# Mutating a nanobody against a phage protein

The target is a phage protein from Gammaproteobacteria, and the sequence used here may be just one domain of it. The site combines a strand, which offers backbone hydrogen bonds and both acidic and hydrophobic side chains, with loops bearing a glutamate and two tryptophans.

Target sequence: MDIEITSPINIRLDVIELDEHIPSLKFNFEIQVDKFSYSLNVSSNAWLECQCLDEFIDNMRNGDIAHLKDMNGCFELILNPVLGWLEWSCAKEDLHGYTTVSKGKEKLTDDAKSAIYAAFNDYPKWW

The binder is a nanobody (VHH) of 119 residues, numbered sequentially along the chain rather than by an antibody scheme.

Starting sequence: QVQLVESGGGLVQPGGSLRLSCAASGFTFSDYIMYWVRQAPGKGPEWLSHMSPSGGIIKYTDSVKGRFTISRDNAKNTLYLQMNSLKPDDTAVYYCVAIPSRNLKLMYWGQGTQVTVSS

The predicted pose of the binder on its target:
């Protein structure tokens, strides 16, 4: 089972591993942006602390700014319900230590907020 | 070959107790998240409880919390479900399910053991 966001853009998180000791989970992620005559697709994987996921869901529930950051700084998702923005970023480091960064900012509607909350809150937790 | 074999089911009166066992073989038991799942006739599967590979994380669904206790013995490759205060609604086939912590897309099911709670 995966976590899927379809609005304002497509973001898919596919959880594939669990580490019990530092409670964390490994996920594959894919971000796809399709605009008129423009498309972008970013995919990679990252480790996320279970506590970070729990706090992200809690902040969404409370209408606060919600941050989802992986343990390695490769993936970030920020929901700002007050200003109505979704922000995302990905960073990828090559073998020489040089970093490519991809990022975006999208309008976050009330319907999108509700759908995103449901997608994360309904994911079955094993931690 | 992954094998999960449940035992300990049977007929019991309301208010009674049963202890289910699940004997595992063919994999490194201590690397697996273990689940108990039941399915009553005409109903979908209900995921009752699970336990992390070391046993440090334990979860229960509300319908069994306080009445059922999951445990595992990694030295014996065995998962247990102690069921107390049994009700007719607990009548179902009970399955042991194993998921590797290092590949959450894999899932292995046992054959199931019947539990019947009736007067």
């Amino acid at each position: 089972m995966d976590i899927e966001i379809t609005s304002p853009i497509n973001i898919r998180l596919d959880v594939i591993e669990l580490d019990e000791h530092i409670p964390s989970l490994k996920f594959n992620f894919e971000i796809q942006v399709d605009k008129f005559s423009y498309s972008l697709n970013v995919s990679s994987n990252a480790w996320l602390e279970c506590q970070c996921l729990d706090e992200f869901i809690d902040n969404m529930r409370n209408g606060d700014i919600a941050h989802l950051k992986d343990m390695n700084g490769c993936f970030e998702l920020i929901l700002n319900p007050v200003l109505g923005w979704l922000e995302w970023s990905c960073a990828k480091e090559d073998l020489h230590g040089y970093t490519t960064v991809s990022k975006g900012k999208e309008k976050l509607t009330d319907d999108a907020k509700s759908a995103i909350y449901a997608a994360f809150n309904d994911y079955p937790k094993w931690w | 070959q992954v094998q999960l074999v449940e035992s300990g089911g049977g007929l019991v009166q309301p208010g009674g107790s049963l202890r289910l066992s699940c004997a595992a073989s063919g994999f490194t038991f201590s690397d697996y998240i273990m689940y108990w799942v039941r399915q009553a006739p005409g109903k979908g599967p209900e995921w009752l409880s699970h336990m992390s590979p070391s046993g440090g994380i334990i979860k229960y669904t509300d319908s069994v919390k306080g009445r059922f206790t999951i445990s595992r013995d990694n030295a014996k490759n065995t998962l247990y479900l102690q069921m107390n205060s049994l009700k007719p609604d607990d009548t179902a086939v009970y399955y042991c399910v194993a998921i590797p912590s290092r590949n959450l897309k894999l899932m292995y099911w046992g054959q199931g053991t019947q539990v019947t709670v009736s007067s």

At the outset, the binder's CDR3 loop lies along the target strand from Asp14 to Leu18, while CDR2 meets the target's Glu20, Trp126 and Trp127. Each mutant is made from, and compared with, the best design so far, called the reference. All structures and binding effects here are model predictions, so experiments might show something different.

## Threonine in place of Ser101, tyrosine in place of Leu104

Putting threonine at 101 and tyrosine at 104 is predicted to decrease the binder's affinity sharply. In the reference, these CDR3 residues pair backbone to backbone with the target strand, Ser101 with Leu18 and Leu104 with Ile16. Leu104 also rests against the target's Val15, Ile16, Glu17 and Trp126. The mutant has no reliable pose. Added bulk may disturb the pairing, but either mutation could be responsible.

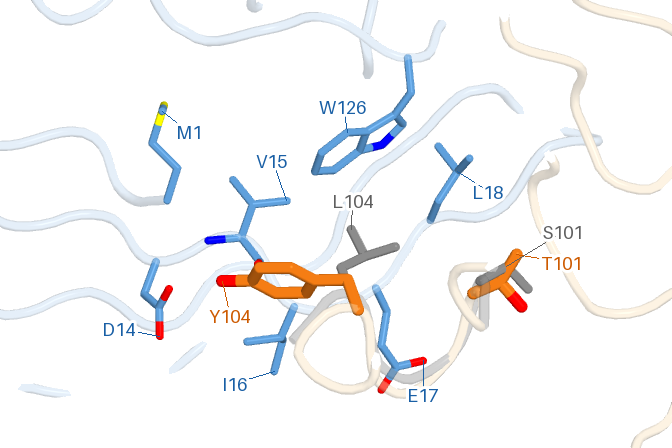
Tyr104 and Thr101 laid onto the reference pose near target Asp14 to Leu18 and Trp126, with old side chains gray, new ones orange and target residues blue. Here and below, any dashes link polar atoms that lie close in one sampled model; the description keeps to bonds found in a majority of the models.

## Glutamate in place of Ile57, methionine in place of Leu104

One would expect the mutant with glutamate at 57 and methionine at 104 to bind far more weakly. Ile57, in CDR2, normally lies against the target's Trp127, and no dependable placement emerges for the mutant. Glutamate brings negative charge to an already acidic site, while methionine trades leucine's branched shape for a flexible chain. Either could be costly.

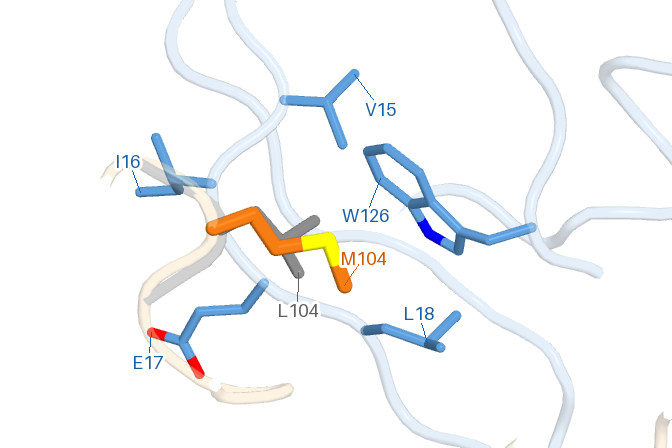
Met104 laid onto the reference pose beside target Val15 to Leu18 and Trp126.

## Phenylalanine in place of Tyr35

Predicted binding improves with phenylalanine at 35, in CDR1. The tyrosine only grazes the target's Trp126, whereas phenylalanine packs against it. Removing the hydroxyl probably lets the ring settle closer to the tryptophan without burying a polar group. This mutant becomes the reference.

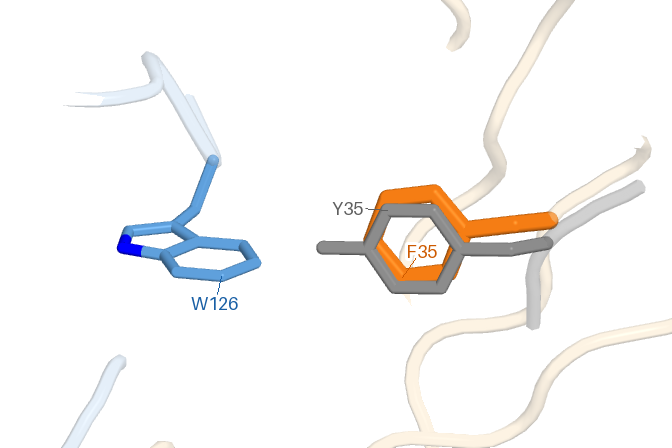
Phenylalanine in place of Tyr35, with target Trp126.

## Arginine in place of Ser52

With arginine at 52, in CDR2, modelled binding is severely impaired. Ser52 touches and hydrogen-bonds to the target's Glu20, so a salt bridge might seem within reach, yet the mutant finds no convincing pose. A long, charged side chain may not fit here: a nearby opposite charge is not enough.

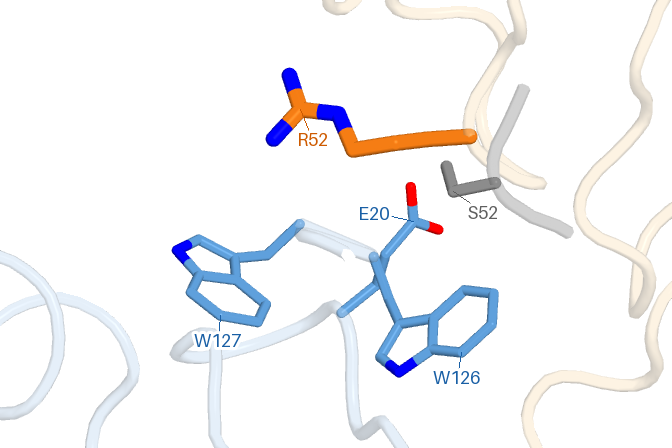
Arginine in place of Ser52, near target Glu20, Trp126 and Trp127.

## Tyrosine in place of Ser101, tryptophan in place of Lys105

Introducing tyrosine at 101 and tryptophan at 105 greatly decreases predicted affinity. In the reference, Lys105 of CDR3 forms salt bridges with the target's Asp2 and Asp14, which tryptophan cannot do. Tyrosine adds a large ring where the binder's backbone meets target Leu18. The complex cannot be modelled with confidence, and the two effects cannot be separated.

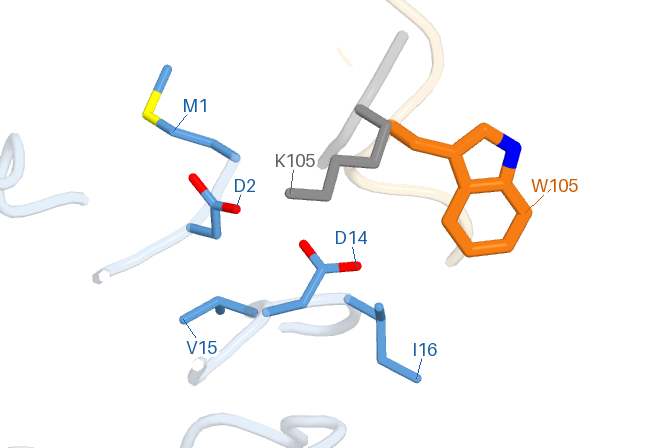
Tryptophan in place of Lys105, near target Met1, Asp2 and Asp14 to Ile16.

## Alanine in place of Pro53, glycine in place of Ser101

The mutant with alanine at 53 and glycine at 101 is expected to bind much more weakly. Pro53, in CDR2, sits against the target's Glu20, and Ser101 pairs with its Leu18. Both mutations give the backbone more freedom, which could loosen the loops. No trustworthy pose is available to check this.

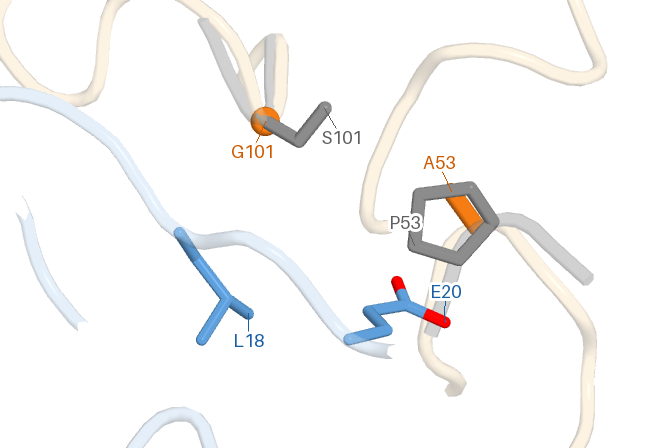
Gly101 and Ala53, with target Leu18 and Glu20.

## Valine in place of Pro53

Computed binding deteriorates steeply with valine alone at 53, and the binder has no well-defined position on the target. Valine is hydrophobic and close to proline in size, but lacks the ring that restrains the backbone. Proline may therefore help shape CDR2 as well as touching target Glu20.

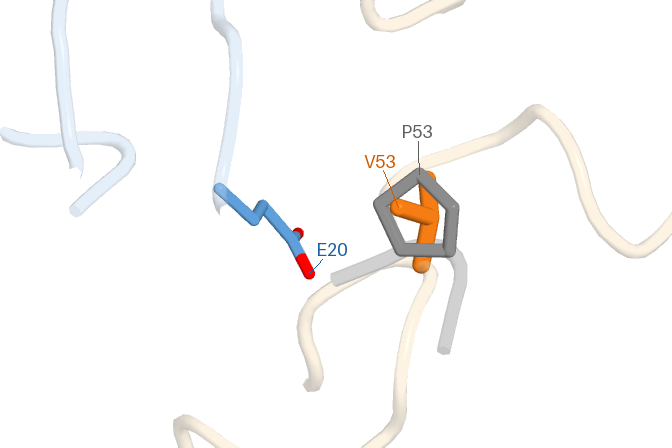
Valine in place of Pro53, beside target Glu20.

## Leucine in place of Ser52, asparagine in place of Gly56

With leucine at 52 and asparagine at 56, predicted binding is improved. Leu52 gives up serine's hydrogen bond to the target's Glu20, but spans its Leu18, Glu20 and Trp126. Gly56 only brushed Glu20, and Asn56 makes no lasting contact. Elsewhere, the binder's Ile33 loses touch with Leu18, and Ile57 with Glu20.

The contacts suggest that leucine helps by covering hydrophobic surface, though asparagine could influence the loop's shape. Both mutations pass into the reference.

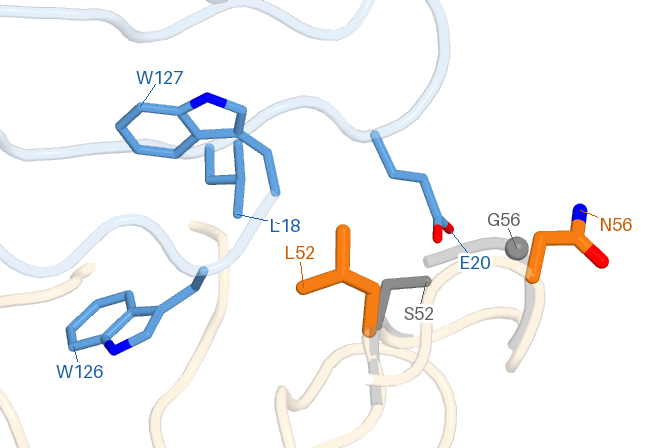
Leu52 and Asn56, with target Leu18, Glu20, Trp126 and Trp127.

## Isoleucine in place of His50, aspartate in place of Leu104

Isoleucine at 50 together with aspartate at 104 is predicted to cause a large drop in affinity, leaving no credible pose. His50, in CDR2, both leans on the target's Trp126 and hydrogen-bonds to its backbone, a bond that isoleucine's side chain cannot make. Aspartate puts a negative charge where leucine covered target Ile16, Glu17, Leu18 and Trp126. Both changes plausibly contribute.

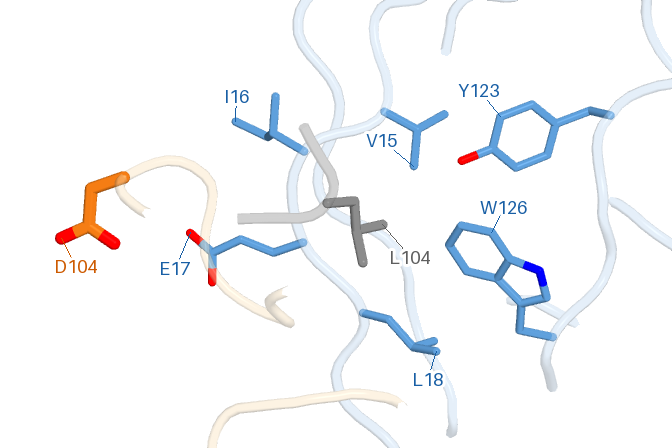
Asp104 laid onto the reference pose near target Val15 to Leu18, Tyr123 and Trp126.

## Alanine in place of Pro53, glycine in place of Ser101, on the Leu52 and Asn56 reference

One would expect alanine at 53 and glycine at 101 to weaken binding greatly in this background too. This time there is a pose to inspect. Ala53 makes a backbone hydrogen bond to the target's Glu20 instead of proline's packing contact, and Gly101 keeps the backbone pairing with Leu18. These contacts do not explain so large a loss, though extra flexibility might.

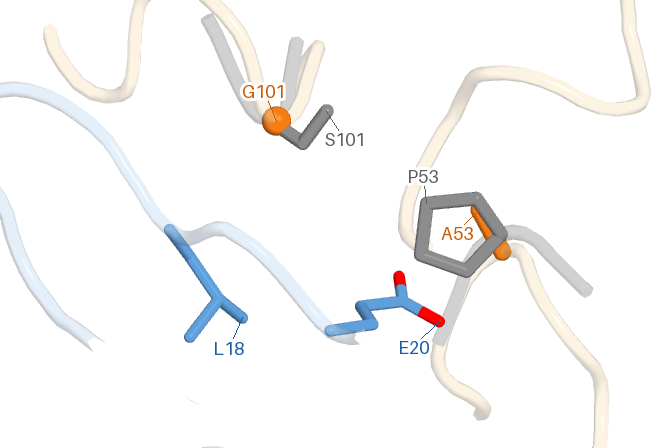
Gly101 and Ala53, near target Leu18 and Glu20.

## Tyrosine in place of Leu52, threonine in place of Ile57

Modelled binding deteriorates badly with tyrosine at 52 and threonine at 57, and the binder's placement becomes uncertain. Tyrosine may be too large for the space leucine fills among the target's Leu18, Glu20 and Trp126. Threonine offers less hydrophobic surface to target Trp127 than isoleucine does. The blame cannot be assigned to one of them.

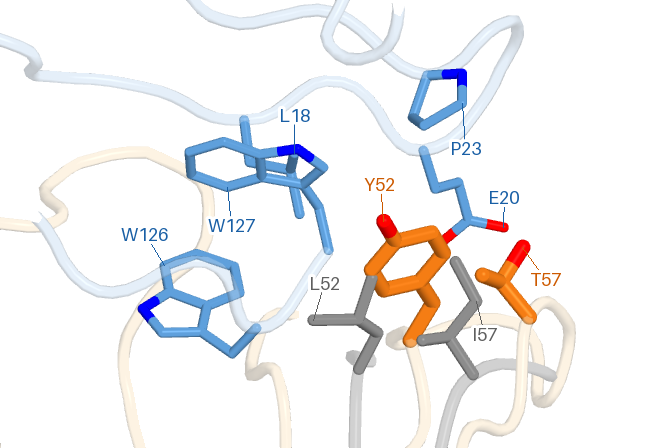
Tyr52 and Thr57, with target Leu18, Glu20, Pro23, Trp126 and Trp127.

## Valine in place of Leu52

With valine at 52, predicted binding is heavily impaired. It still touches the target's Glu20 but no longer reaches Leu18 or Trp126, and the binder's Leu104 also loses contact with Leu18. Valine seems to fall between two options, having neither leucine's reach nor serine's ability to hydrogen-bond to the glutamate.

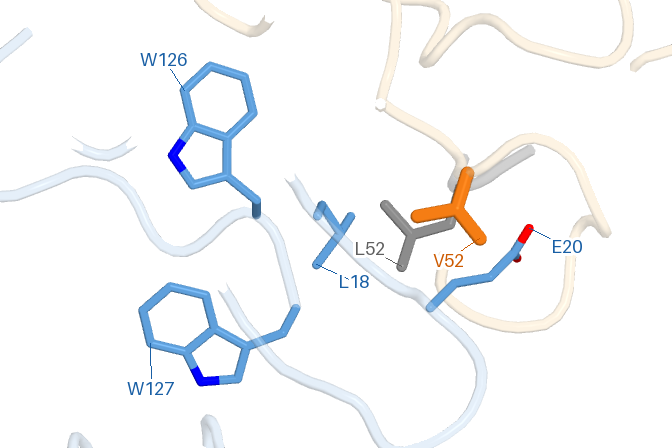
Valine in place of Leu52, near target Leu18, Glu20, Trp126 and Trp127.

## Valine in place of Pro53, tyrosine in place of Leu104

Combining valine at 53 with tyrosine at 104 sharply decreases computed affinity, and no reliable complex emerges. The mutant gives up the proline beside target Glu20 and the leucine on the target strand. Valine alone was already very damaging in an earlier background, so this says little about tyrosine itself.

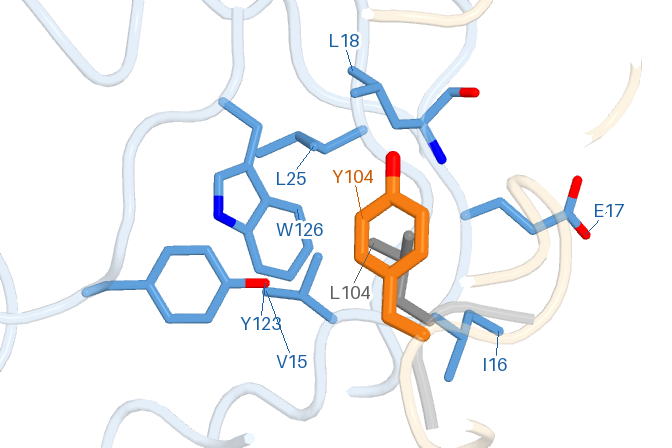
Tyr104 laid onto the reference pose near target Val15 to Leu18, Leu25, Tyr123 and Trp126.

## Glutamate in place of Lys59, threonine in place of Leu104

The mutant with glutamate at 59 and threonine at 104 is expected to bind far less tightly. Lys59, in CDR2, hydrogen-bonds to the backbone of Trp127, the target's last residue. Glutamate reverses the charge near that chain end, while threonine is shorter and more polar than the leucine it replaces on the target strand. With no clear pose, both remain suspects.

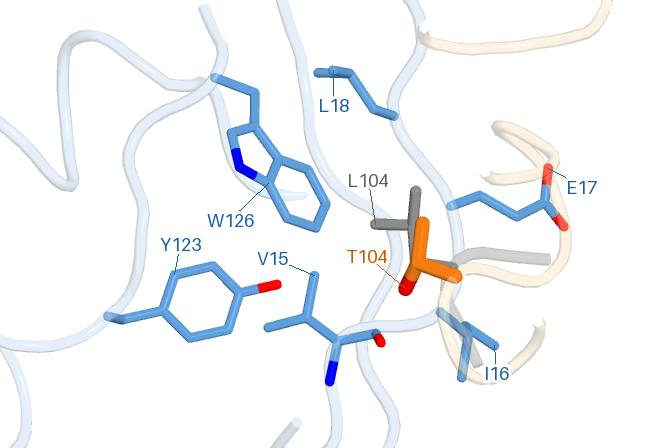
Thr104 laid onto the reference pose near target Val15 to Leu18, Tyr123 and Trp126.

## Serine in place of Leu52, alanine in place of Ser101

Predicted binding deteriorates with serine back at 52 and alanine at 101, though less than with valine at 52. Serine recovers its hydrogen bond to the target's Glu20 but loses leucine's contacts with Leu18 and Trp126. The binder's Ile33 returns to Leu18 and Ile57 to Glu20, while Leu104 slips off Leu18. Ala101 keeps the backbone pairing. This fits a preference for leucine at 52, although alanine may share the cost.

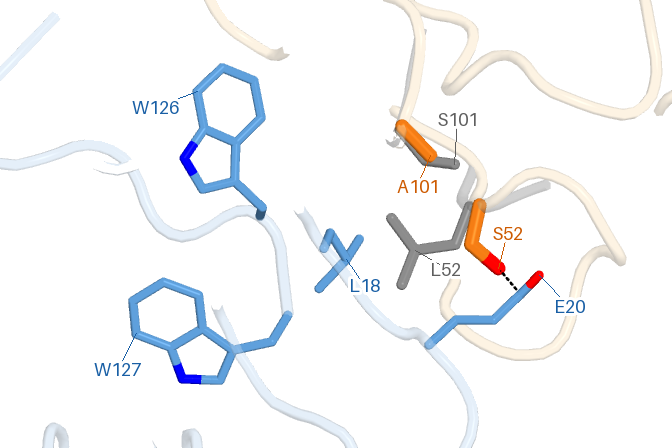
Ser52 and Ala101, with target Leu18, Glu20, Trp126 and Trp127.

## Histidine in place of Ser54, phenylalanine in place of Asn56

With histidine at 54 and phenylalanine at 56, modelled binding is improved. Like serine, His54 hydrogen-bonds to the target's Glu20 through both backbone and side chain. Where Asn56 had no stable contact, Phe56 lies against target Glu20 and His21 and adds a backbone hydrogen bond to Glu20.

The neighbouring binder residues adjust too. Gly55 gains a backbone hydrogen bond to Glu20, and Ile57 reaches Glu20 and Pro23, although Pro53 loses its Glu20 contact. CDR2 appears to enclose the glutamate more fully, but neither mutation is tested alone. Both enter the reference.

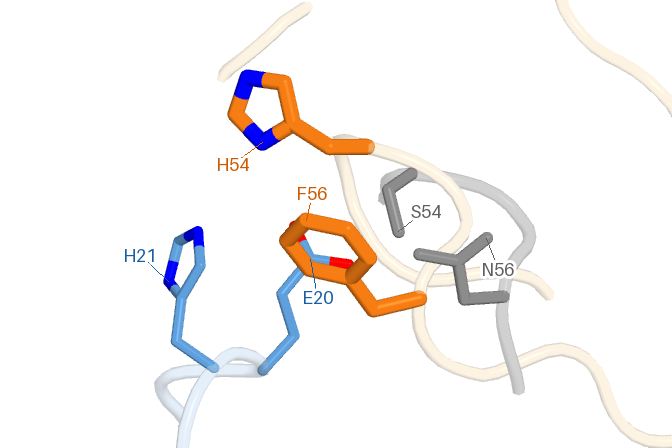
His54 and Phe56, with target Glu20 and His21.

## Glycine in place of Phe35, proline in place of Asn103

Glycine at 35 with proline at 103 is predicted to decrease affinity greatly, and the pose is unresolved. Glycine removes the ring that meets the target's Trp126. Asn103 makes only a glancing contact with target Ile16, but proline there could distort CDR3 right beside the backbone pairing of Leu104. Either might account for the loss.

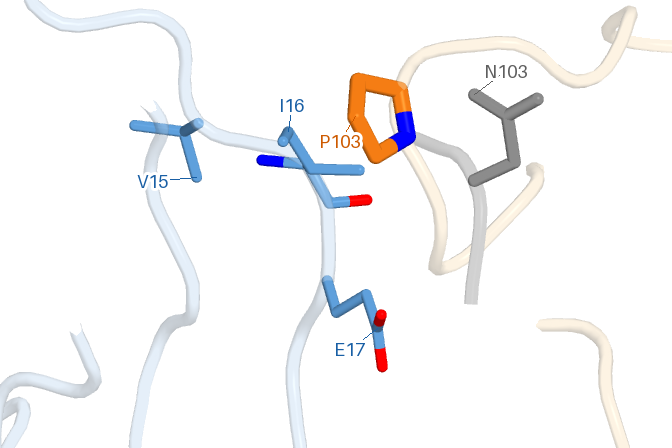
Pro103 laid onto the reference pose beside target Val15, Ile16 and Glu17.

## Valine in place of Leu104

One would expect the mutant with valine at 104 to bind more weakly. It keeps the backbone bond to the target's Ile16 and the contacts with Val15, Ile16 and Glu17, but touches Trp126 instead of Leu18. Other binder contacts lapse: Trp47 with Trp126, Ile57 with Glu20, and Arg102 with Glu17. The shorter side chain seems to preserve the strand pairing while subtly changing how the whole binder sits.

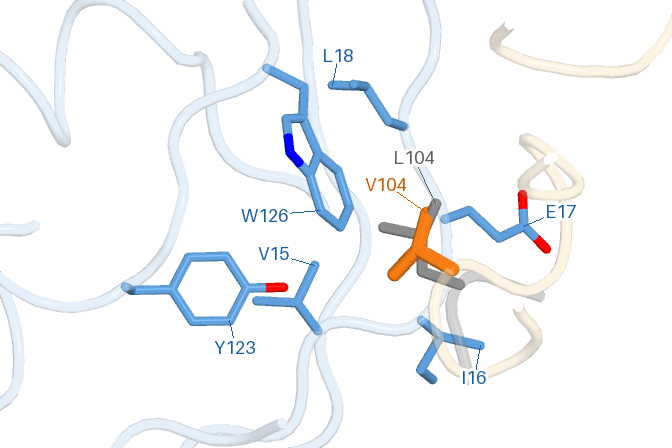
Valine in place of Leu104, near target Val15 to Leu18, Tyr123 and Trp126.

## The resulting design

The best design carries phenylalanine in place of Tyr35, leucine in place of Ser52, histidine in place of Ser54 and phenylalanine in place of Gly56. It is predicted to bind far better than the starting nanobody, with moderate confidence in the modelled interface.

Final sequence: QVQLVESGGGLVQPGGSLRLSCAASGFTFSDYIMFWVRQAPGKGPEWLSHMLPHGFIIKYTDSVKGRFTISRDNAKNTLYLQMNSLKPDDTAVYYCVAIPSRNLKLMYWGQGTQVTVSS

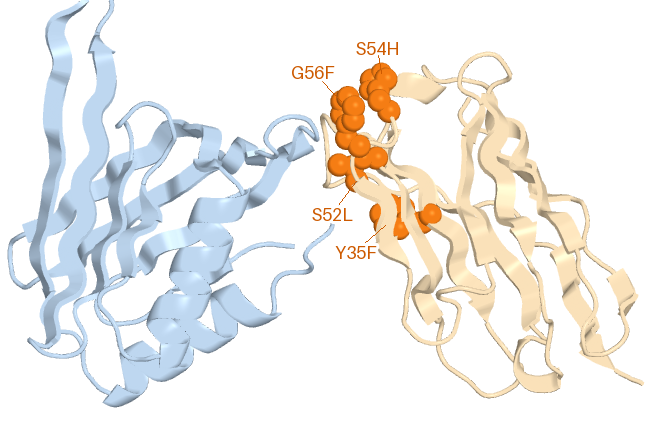
The final complex, with the target pale blue, the binder pale orange and side chains that differ from the start as orange spheres.

## What this target wants from a binder

Along the target strand, the predictions favor a CDR3 that pairs its backbone with Ile16 and Leu18. They favor keeping the binder's small Ser101 and hydrophobic Leu104, with Arg102 against target Glu17 and a positive Lys105 facing Asp2 and Asp14. Every mutant altered at 101 or 104 fares worse, though only valine at 104 is tested alone.

Around the target's Trp126 and Trp127, they favor hydrophobic and aromatic surfaces: phenylalanine rather than tyrosine at binder position 35, alongside framework Trp47, His50 and Ile57. His50 and Lys59 also supply hydrogen bonds to the target's backbone.

At the target's Glu20, they favor a CDR2 that keeps Pro53 and offers hydrogen bonds from positions 54 to 56, with His54 and Phe56 the best pairing tried. Leucine at 52 links this region to target Leu18.

The predictions argue against arginine or valine at 52, valine at 53 and shortening Leu104. Less certainly, because the evidence comes from paired mutations, they also discourage new acidic residues facing this acidic site, bulky rings along the paired strand, and glycine or proline substitutions in the contacting loops.